Target, a plasmid stabilization protein from the Terrabacteria group: MNSYEIIVTPDAEADLYEIKNYIAKTLLVSDVALNYIRVIRNEMEKLSYMADSIAPVAREPWHSRGVRKISAKNFYIYYRPDEVSGRVYVLNVIYAKRDQLKVLNKMNLYD

Starting binder, a nanobody (VHH): EVQLVESGGGLVQAGGSLRLSCAASGFNFGIYDMGWYRQAPGKQRVVVASINFLDSTNYPDSVKGRFTISRDNAKNTVYLQMNSLKPEDTAVYYCAKEGFVKVSPRHWGQGTQVTVSS

A model of the two together, with the target as the first chain:
């Protein structure tokens, strides 16, 4: 059973900051207080034990380079596990309705 | 690399006030929780104020009503306003950056000494 340390990359940090600002702008702050960010955090946390159980994305070259994704509400969390270091690198957090190929083409894999 | 630099400590008489600052760099400041901790000689480092990335704050009873944590995301800076200081507040004060996924102090500053004389 692998237990990974979760590394939030600078690109994923920037994505999270943009999501926070979007929620603030649209006044989606409710009594549940940014439920989207809580869900994203919780799904990232699960990667510590389930990162290897998700197949890489199908499209090359990202499949061969080990890029994977999970869903968190309206967002995809793109990540790459590194078994040698015992780390999962969270690469981007992306609104699911964006053009995903465009996102992948610009994605820094930190490999 | 993450860097946290505290300033504003010093010697102050009981009943006085001090304002501590923590300049942060090397990370996206606006998405992380931040905290102020203190350590008196021979004691464990303990939290005295926390602020999450949505500006919600928390304080232990020992300082509640006297200490106020705040942040300025434009300046990447965390502040601690300390009023009605008591000799028991004498300690080294540390700024801390919390983890995003696992909520615990991940990085510390070098600390700033606060000494409250009677």
């Amino acid at each position: 059973m692998n237990s990974y340390e979760i590394i939030v990359t600078p690109d994923a940090e920037a994505d999270l900051y943009e999501i926070k600002n979007y929620i603030a702008k649209t006044l989606l702050v409710s009594d549940v207080a940014l439920n989207y960010i809580r869900v994203i955090r919780n799904e990232m946390e699960k990667l510590s034990y389930m990162a290897d159980s998700i197949a890489p994305v199908a499209r090359e070259p990202w499949h061969s380079r080990g890029v994977r994704k999970i869903s968190a509400k309206n967002f995809y969390i793109y990540y790459r596990p590194d078994e040698v270091s015992g780390r999962v690198y969270v690469l981007n957090v992306i609104y699911a309705k964006r053009d995903q190929l465009k996102v992948l083409n610009k994605m820094n894999l930190y490999d | 690399e993450v860097q946290l630099v505290e300033s504003g400590g010093g010697l102050v008489q009981a009943g006085g006030s001090l304002r501590l600052s923590c300049a942060a760099s090397g990370f996206n400041f606006g998405i992380y929780d931040m905290g102020w901790y203190r350590q008196a000689p021979g004691k464990q480092r303990v939290v005295v104020a926390s602020i999450n990335f949505l500006d919600s704050t928390n304080y232990p009873d020992s300082v509640k009503g006297r200490f106020t944590i705040s942040r300025d995301n434009a300046k990447n800076t965390v502040y601690l306003q300390m009023n009605s200081l008591k000799p028991e507040d004498t300690a080294v004060y540390y700024c801390a950056k919390e983890g995003f996924v696992k909520v615990s102090p991940r990085h510390w500053g070098q600390g700033t000494q606060v000494t409250v004389s009677s």

The site combines a helical surface of the target with a neighboring strand. In the starting design, CDR1 residues N28, G30, I31 and Y32 cover the helical stretch carrying target E13, L16, Y17 and K20. From CDR2, F53 lies against target K20, L34 and I37, and L54 also reaches L34. In CDR3, F100 sits among target V8, L16, I37, R41 and M44, while V101 bridges target I6 on the strand and M44 and E45 on a helix.

Residues are numbered sequentially along each chain, without an antibody numbering scheme. Every structure and outcome here reflects how a structure prediction model sees the interface, and none is a laboratory measurement. Each mutant is made from the baseline, the best design so far, and compared with it. Mutations are always in the binder.

N28T ranks about the same as the starting design. In CDR1, N28 rests against target E13 and Y17 and makes a backbone hydrogen bond to E13. Threonine, also small and polar, keeps these contacts and adds a hydrogen bond to E13. The extra bond brings no clear benefit, and the baseline keeps N28.

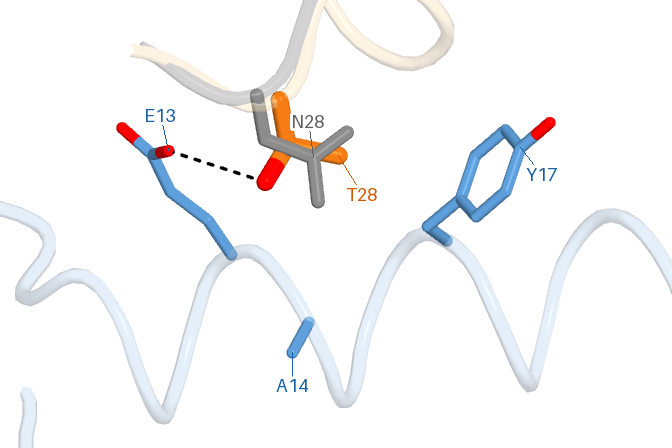
N28T beside target E13, A14 and Y17, with the old side chain in gray, the new one in orange and target residues in blue. The close-ups each come from a single predicted structure, whose polar contacts are dashed; the text follows the consensus of the predictions, so the two can differ.

N28D with Y32D is far inferior by the score. Both original residues touch target E13 and hydrogen-bond to it. The mutant cannot be placed on the target with confidence, so its contacts are unknown. Repulsion between the new carboxylates and the glutamate is a plausible cause, as is the loss of the tyrosine ring, but the two mutations cannot be judged separately. Neither is kept.

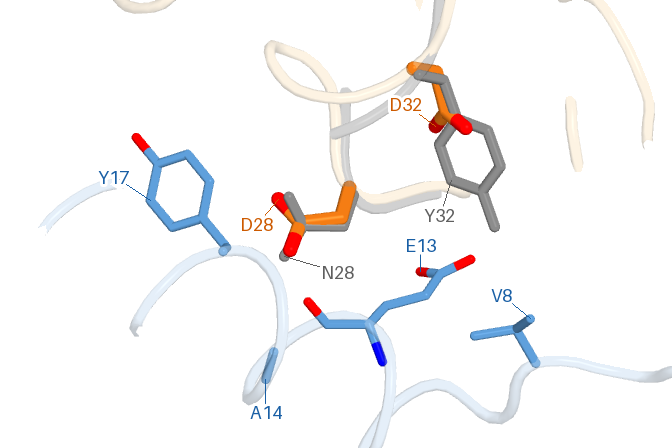
N28D and Y32D, with the mutant laid onto the earlier pose near target V8, E13, A14 and Y17.

V103G ranks better and becomes the baseline. The valine in CDR3 has no consistent contact with the target, whereas glycine forms a main-chain hydrogen bond with the backbone of target I6. Target R41 also gains a salt bridge with binder D33 and packing from binder F53 and V101. Having no side chain, glycine probably gives the loop the room or flexibility to meet the strand.

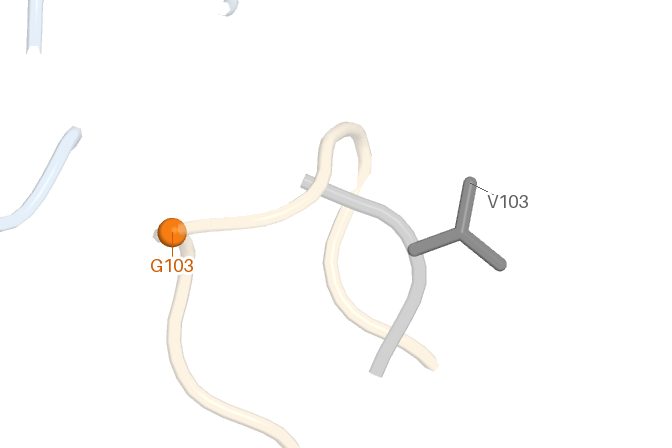
V103G, with the earlier binder laid onto the mutant's pose and no target residue near enough to draw.

L54F is superior by the score and is carried forward with G103. Leucine at this CDR2 position touches target S30 and L34. Phenylalanine keeps L34 and trades S30 for K20 and A33, so its broad ring appears to span the helical surface more fully. Next door, binder F53 gains a backbone hydrogen bond to target K20 and gives up its own contact with L34.

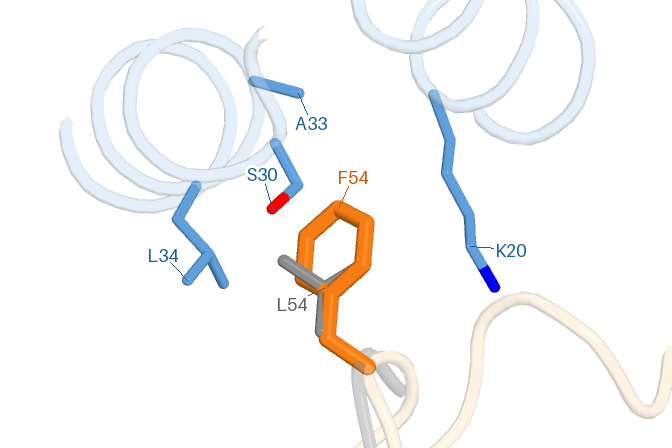
L54F among target K20, S30, A33 and L34.

With N28F, the design ranks worse. The ring lies against target E13, A14 and Y17, but the backbone hydrogen bond to E13 is gone, and binder F54 loses contact with target K20 and A33. A bulky group here may disturb how both CDR1 and CDR2 sit, at a cost the added packing does not repay. N28 stays.

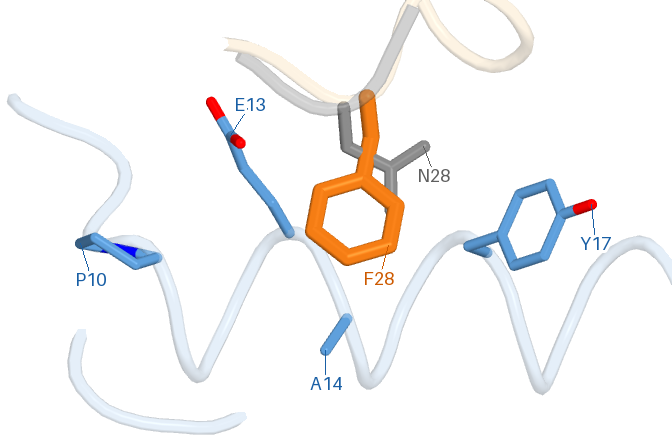
N28F with target P10, E13, A14 and Y17.

N28T, now on the baseline containing F54 and G103, is again level by the score. Threonine once more preserves the backbone bond to target E13 and the packing on E13 and Y17, while adding a hydrogen bond to E13. The two small polar residues look interchangeable in both backgrounds, and the baseline is unchanged.

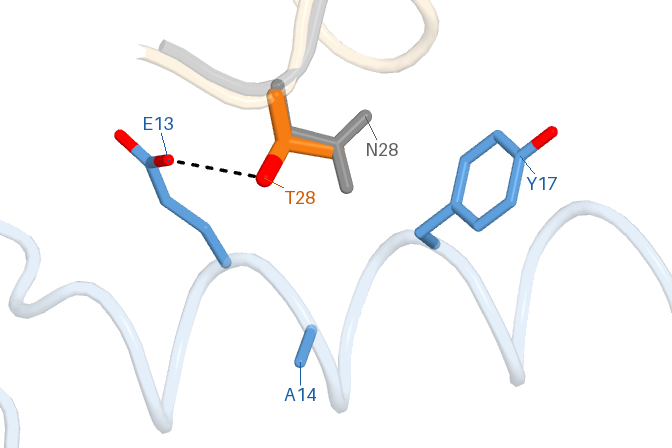
N28T in the F54 and G103 background, next to target E13, A14 and Y17.

The pair D33T and F53D ranks better, and both mutations enter the baseline. Beforehand, binder D33 forms a salt bridge with target R41, and binder F53 leans on target K20, I37 and R41. Afterward, T33 has no lasting target contact, while D53 keeps the backbone bond to K20 and forms salt bridges with both K20 and R41. Binder I31 also gains a backbone hydrogen bond to R41. In effect, a negative charge moves from CDR1 to CDR2, where it seems better placed between the basic side chains, although neither mutation is tested alone.

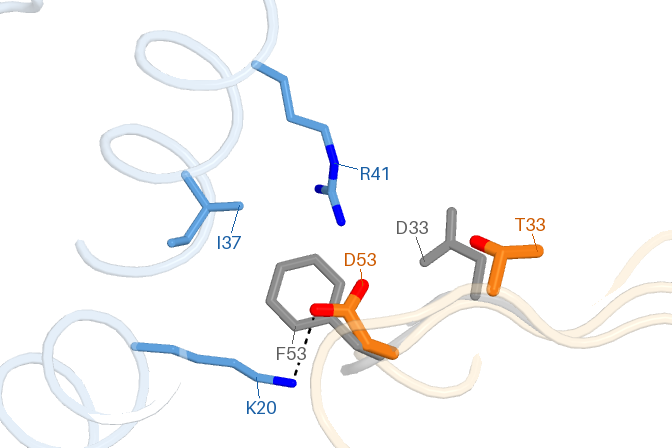
F53D and D33T with target K20, I37 and R41.

F54I is inferior by the score, so phenylalanine remains. Where the ring reaches target K20, A33 and L34, isoleucine touches only L34. Together with the earlier leucine, this suggests that hydrophobic character is only part of what the position needs, and that the reach of an aromatic ring matters too.

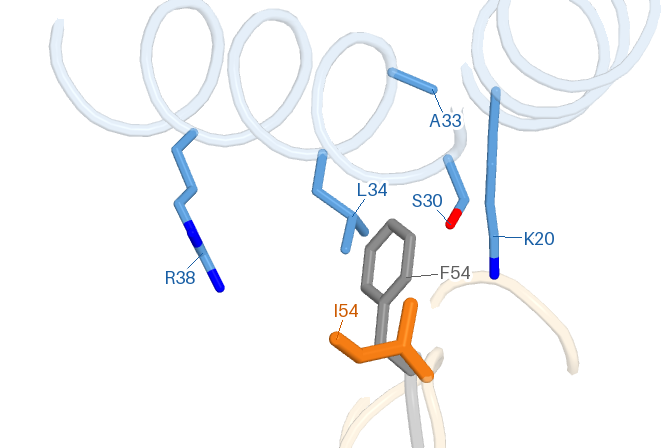
F54I with target K20, S30, A33, L34 and R38.

G30A leaves the ranking essentially unchanged. The backbone hydrogen bond from this CDR1 position to target K20 persists, the alanine touches target Y17, and binder F54 picks up target I37. There is evidently room for a methyl group, but filling it gives no clear advantage. The baseline keeps G30.

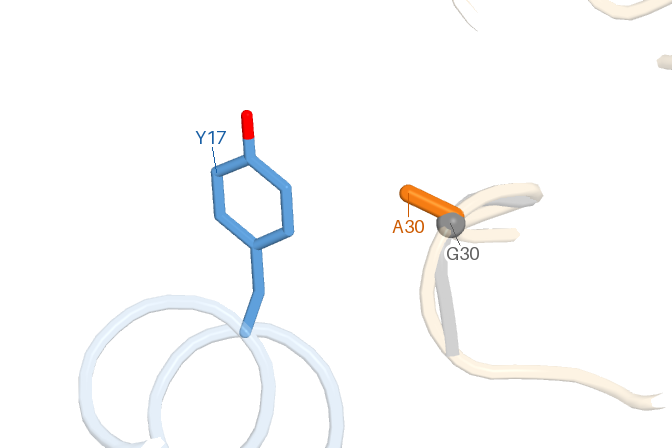
G30A beside target Y17.

F27R combined with N28I ranks worse. Binder F27 only grazes target E13, whereas arginine forms a salt bridge with it, hydrogen-bonds to the backbone of target V8 and lies against P10. Binder I28 keeps the backbone bond to E13 and the contact with Y17, but packs against target A14 in place of E13. Elsewhere, binder K97 pairs with E13 and binder F100 reaches target I37, while the salt bridge from binder D53 to target K20 disappears. That loss may outweigh the gains, but the contacts do not settle the cause or show which mutation is responsible. Both are dropped.

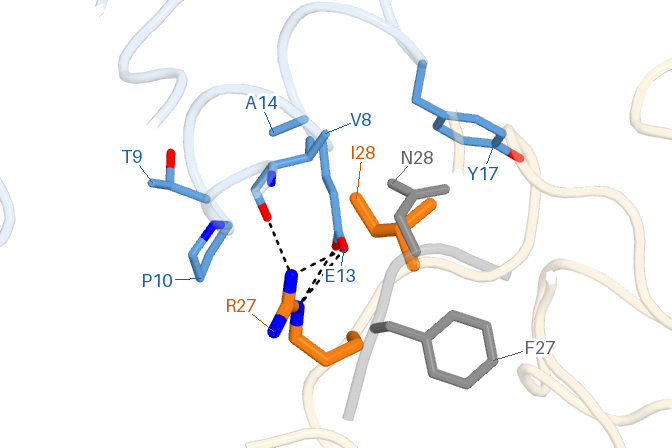
N28I and F27R with target V8, T9, P10, E13, A14 and Y17.

By the score, K102N is far inferior. In CDR3, K102 packs against target E45 and makes a backbone hydrogen bond to it, while asparagine holds no stable contact. Binder G103 also loses its bond to target I6, and binder I31 and D53 lose their polar links to target R41, although F54 gains target I37. The short polar side chain may fail to replace the packing of lysine's hydrocarbon stem, unsettling the loop. K102 is retained.

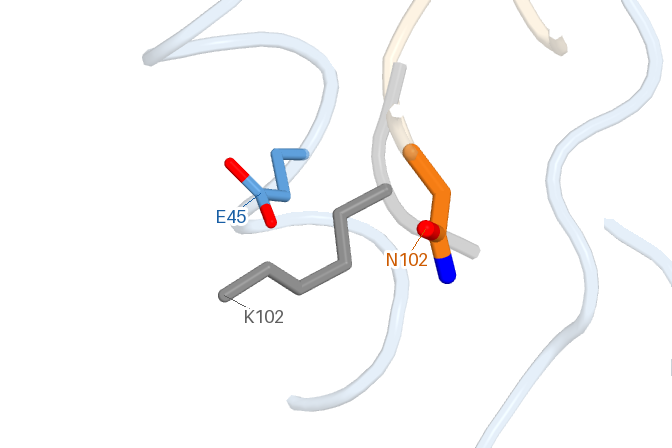
K102N near target E45.

Y32F together with V101I ranks far worse, and neither is adopted. Phenylalanine still touches target E13 but lacks the hydroxyl needed to hydrogen-bond to it. Isoleucine meets the same target residues as valine: I6, R41, M44 and E45. Binder F100 gains target I37, but the binder loses the bonds from I31 to target R41 and from G103 to target I6, as well as the packing of P105 on target I7. The missing hydroxyl, the extra bulk beside the strand, or both could be responsible.

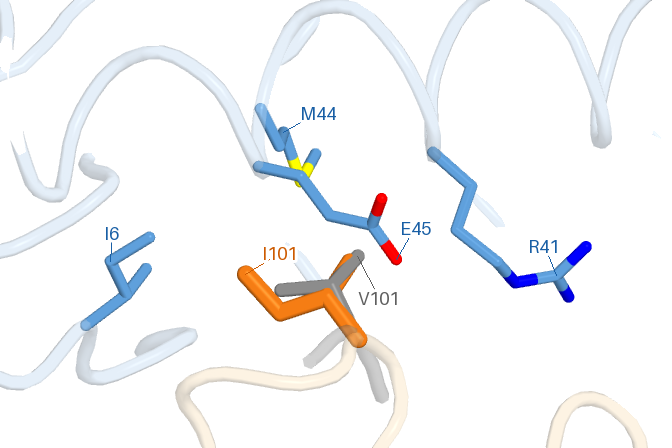
V101I among target I6, R41, M44 and E45.

P105Y is inferior to the baseline by the score. Proline in CDR3 lies over target E5 and I7 on the strand, and tyrosine keeps only E5 despite its greater size. The compact proline ring probably fits this surface more closely, and its restricted backbone may help shape the loop. P105 stays.

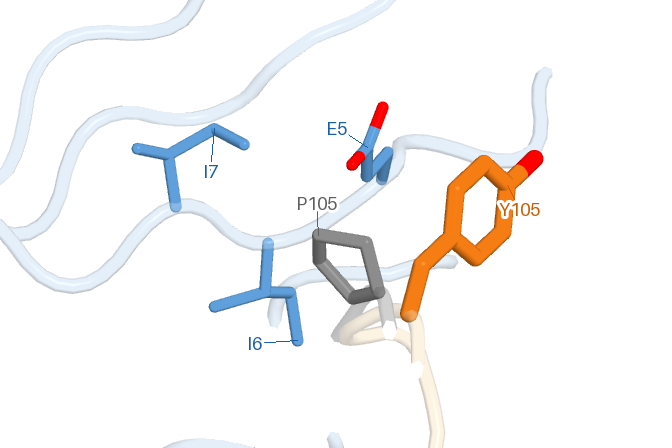
P105Y along target E5, I6 and I7.

K102I ranks on a par with the baseline, which keeps its lysine. Isoleucine preserves both the packing against target E45 and the backbone hydrogen bond to it. A positive charge therefore seems dispensable, even beside a glutamate. What lysine and isoleucine share, and asparagine largely lacks, is aliphatic surface, making that the likelier requirement.

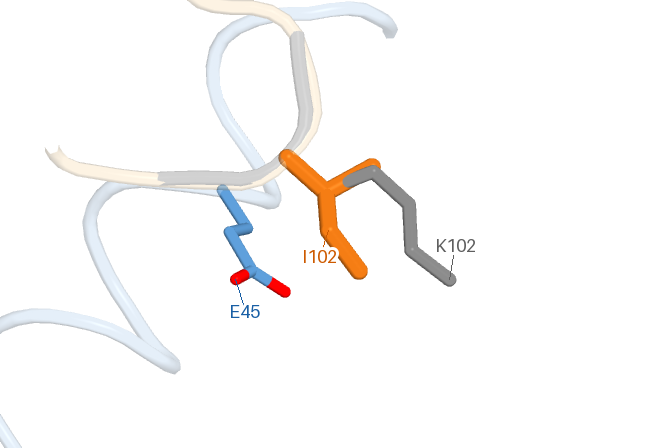
K102I beside target E45.

The G103F mutant ranks far worse and is set aside. Phenylalanine reaches target R41, but the main-chain bond to target I6 is lost. R41 also loses its hydrogen bond with binder I31, its salt bridge with D53 and its packing with V101. New contacts from binder F54 and F100 to target I37, and a salt bridge from binder R106 to target E5, do not compensate. The ring seems to force a different arrangement at the strand and around R41.

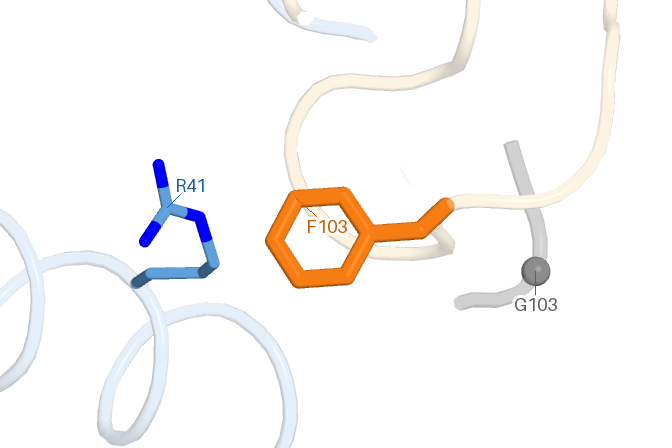
G103F near target R41, with the earlier binder laid onto the mutant's pose.

G103V, which restores the starting residue, is far inferior by the score. Valine again finds no steady partner, and the bond to the target I6 backbone goes. Binder I31 and K102 lose their backbone bonds to target R41 and E45, respectively, and binder P105 leaves target E5, while F54 and F100 gain target I37. Since valine and phenylalanine both lack the strand bond, the loop likely needs glycine's small size or backbone freedom. G103 remains.

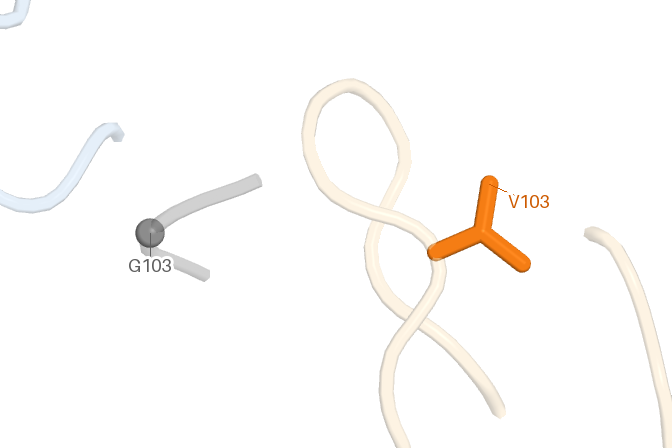
G103V, with the earlier binder superimposed on the mutant's pose and no target residue within drawing range.

F100V ranks worse. In the baseline, this CDR3 phenylalanine contacts target V8, L16, R41 and M44 and makes a backbone hydrogen bond to R41. Valine retains only V8, and binder F54 gains target I37. The smaller side chain is presumably too short to fill the space between the strand and the helices, and F100 is kept.

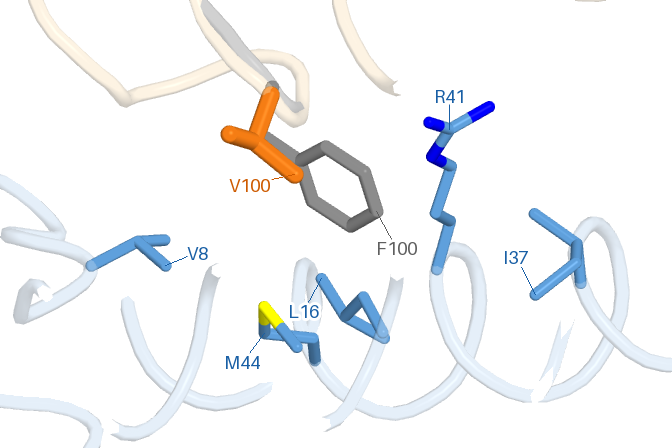
F100V with target V8, L16, I37, R41 and M44.

F54R comes out far inferior by the score and is not kept. The ring's packing on target K20, A33 and L34 gives way to a positive charge close to target R38, and the binder shifts on the target. Binder D53 loses its backbone bond and salt bridge to target K20, and binder I31 parts from target E13. Charge repulsion and the loss of nonpolar packing probably both contribute.

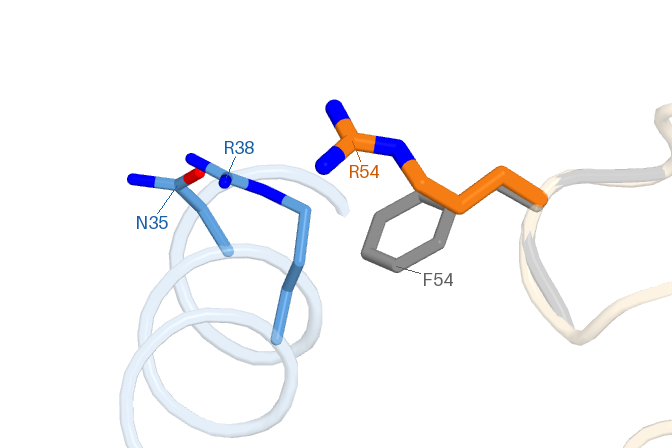
F54R near target N35 and R38, with the earlier binder laid onto the mutant's pose.

The best design of the series carries D33T, F53D, L54F and V103G. It ranks far better than the starting design, and its interface is predicted with confidence.

Best design: EVQLVESGGGLVQAGGSLRLSCAASGFNFGIYTMGWYRQAPGKQRVVVASINDFDSTNYPDSVKGRFTISRDNAKNTVYLQMNSLKPEDTAVYYCAKEGFVKGSPRHWGQGTQVTVSS

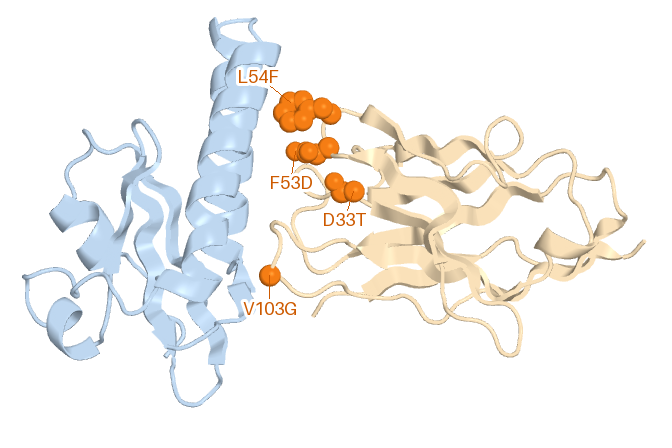
The whole complex, with the target in pale blue, the binder in pale orange and the side chains that differ from the start as orange spheres.

Against this target, the predictions favor a binder that follows the strand with CDR3 while covering the helices alongside it. Glycine is preferred at binder position 103, where it bonds to the backbone of target I6. Binder S104 also hydrogen-bonds to that backbone, and P105 covers target E5 and I7. Earlier in the loop, the favored pattern is a large aromatic residue at 100, valine at 101, and a side chain with aliphatic surface, lysine or isoleucine, at 102 against target E45.

On the helices, the predictions favor aspartate at binder position 53, between target K20 and R41, a choice tested only together with T33. Beside it they prefer phenylalanine at 54, over target K20, A33 and L34. In CDR1, a small polar residue at 28, glycine or alanine at 30, and the retained I31 and Y32 suit the surface around target E13 and Y17.

The changes they disfavor in the binder are valine or phenylalanine at 103, asparagine at 102, a smaller hydrophobic residue at 54 or 100, arginine at 54, and an aromatic ring at 28 or 105. The combinations N28D with Y32D, F27R with N28I, and Y32F with V101I also rank below their baselines. Added contacts alone are a poor guide here, since the mutants that rank worst often gain some while losing the bond to the target strand or the polar links to target K20 or R41.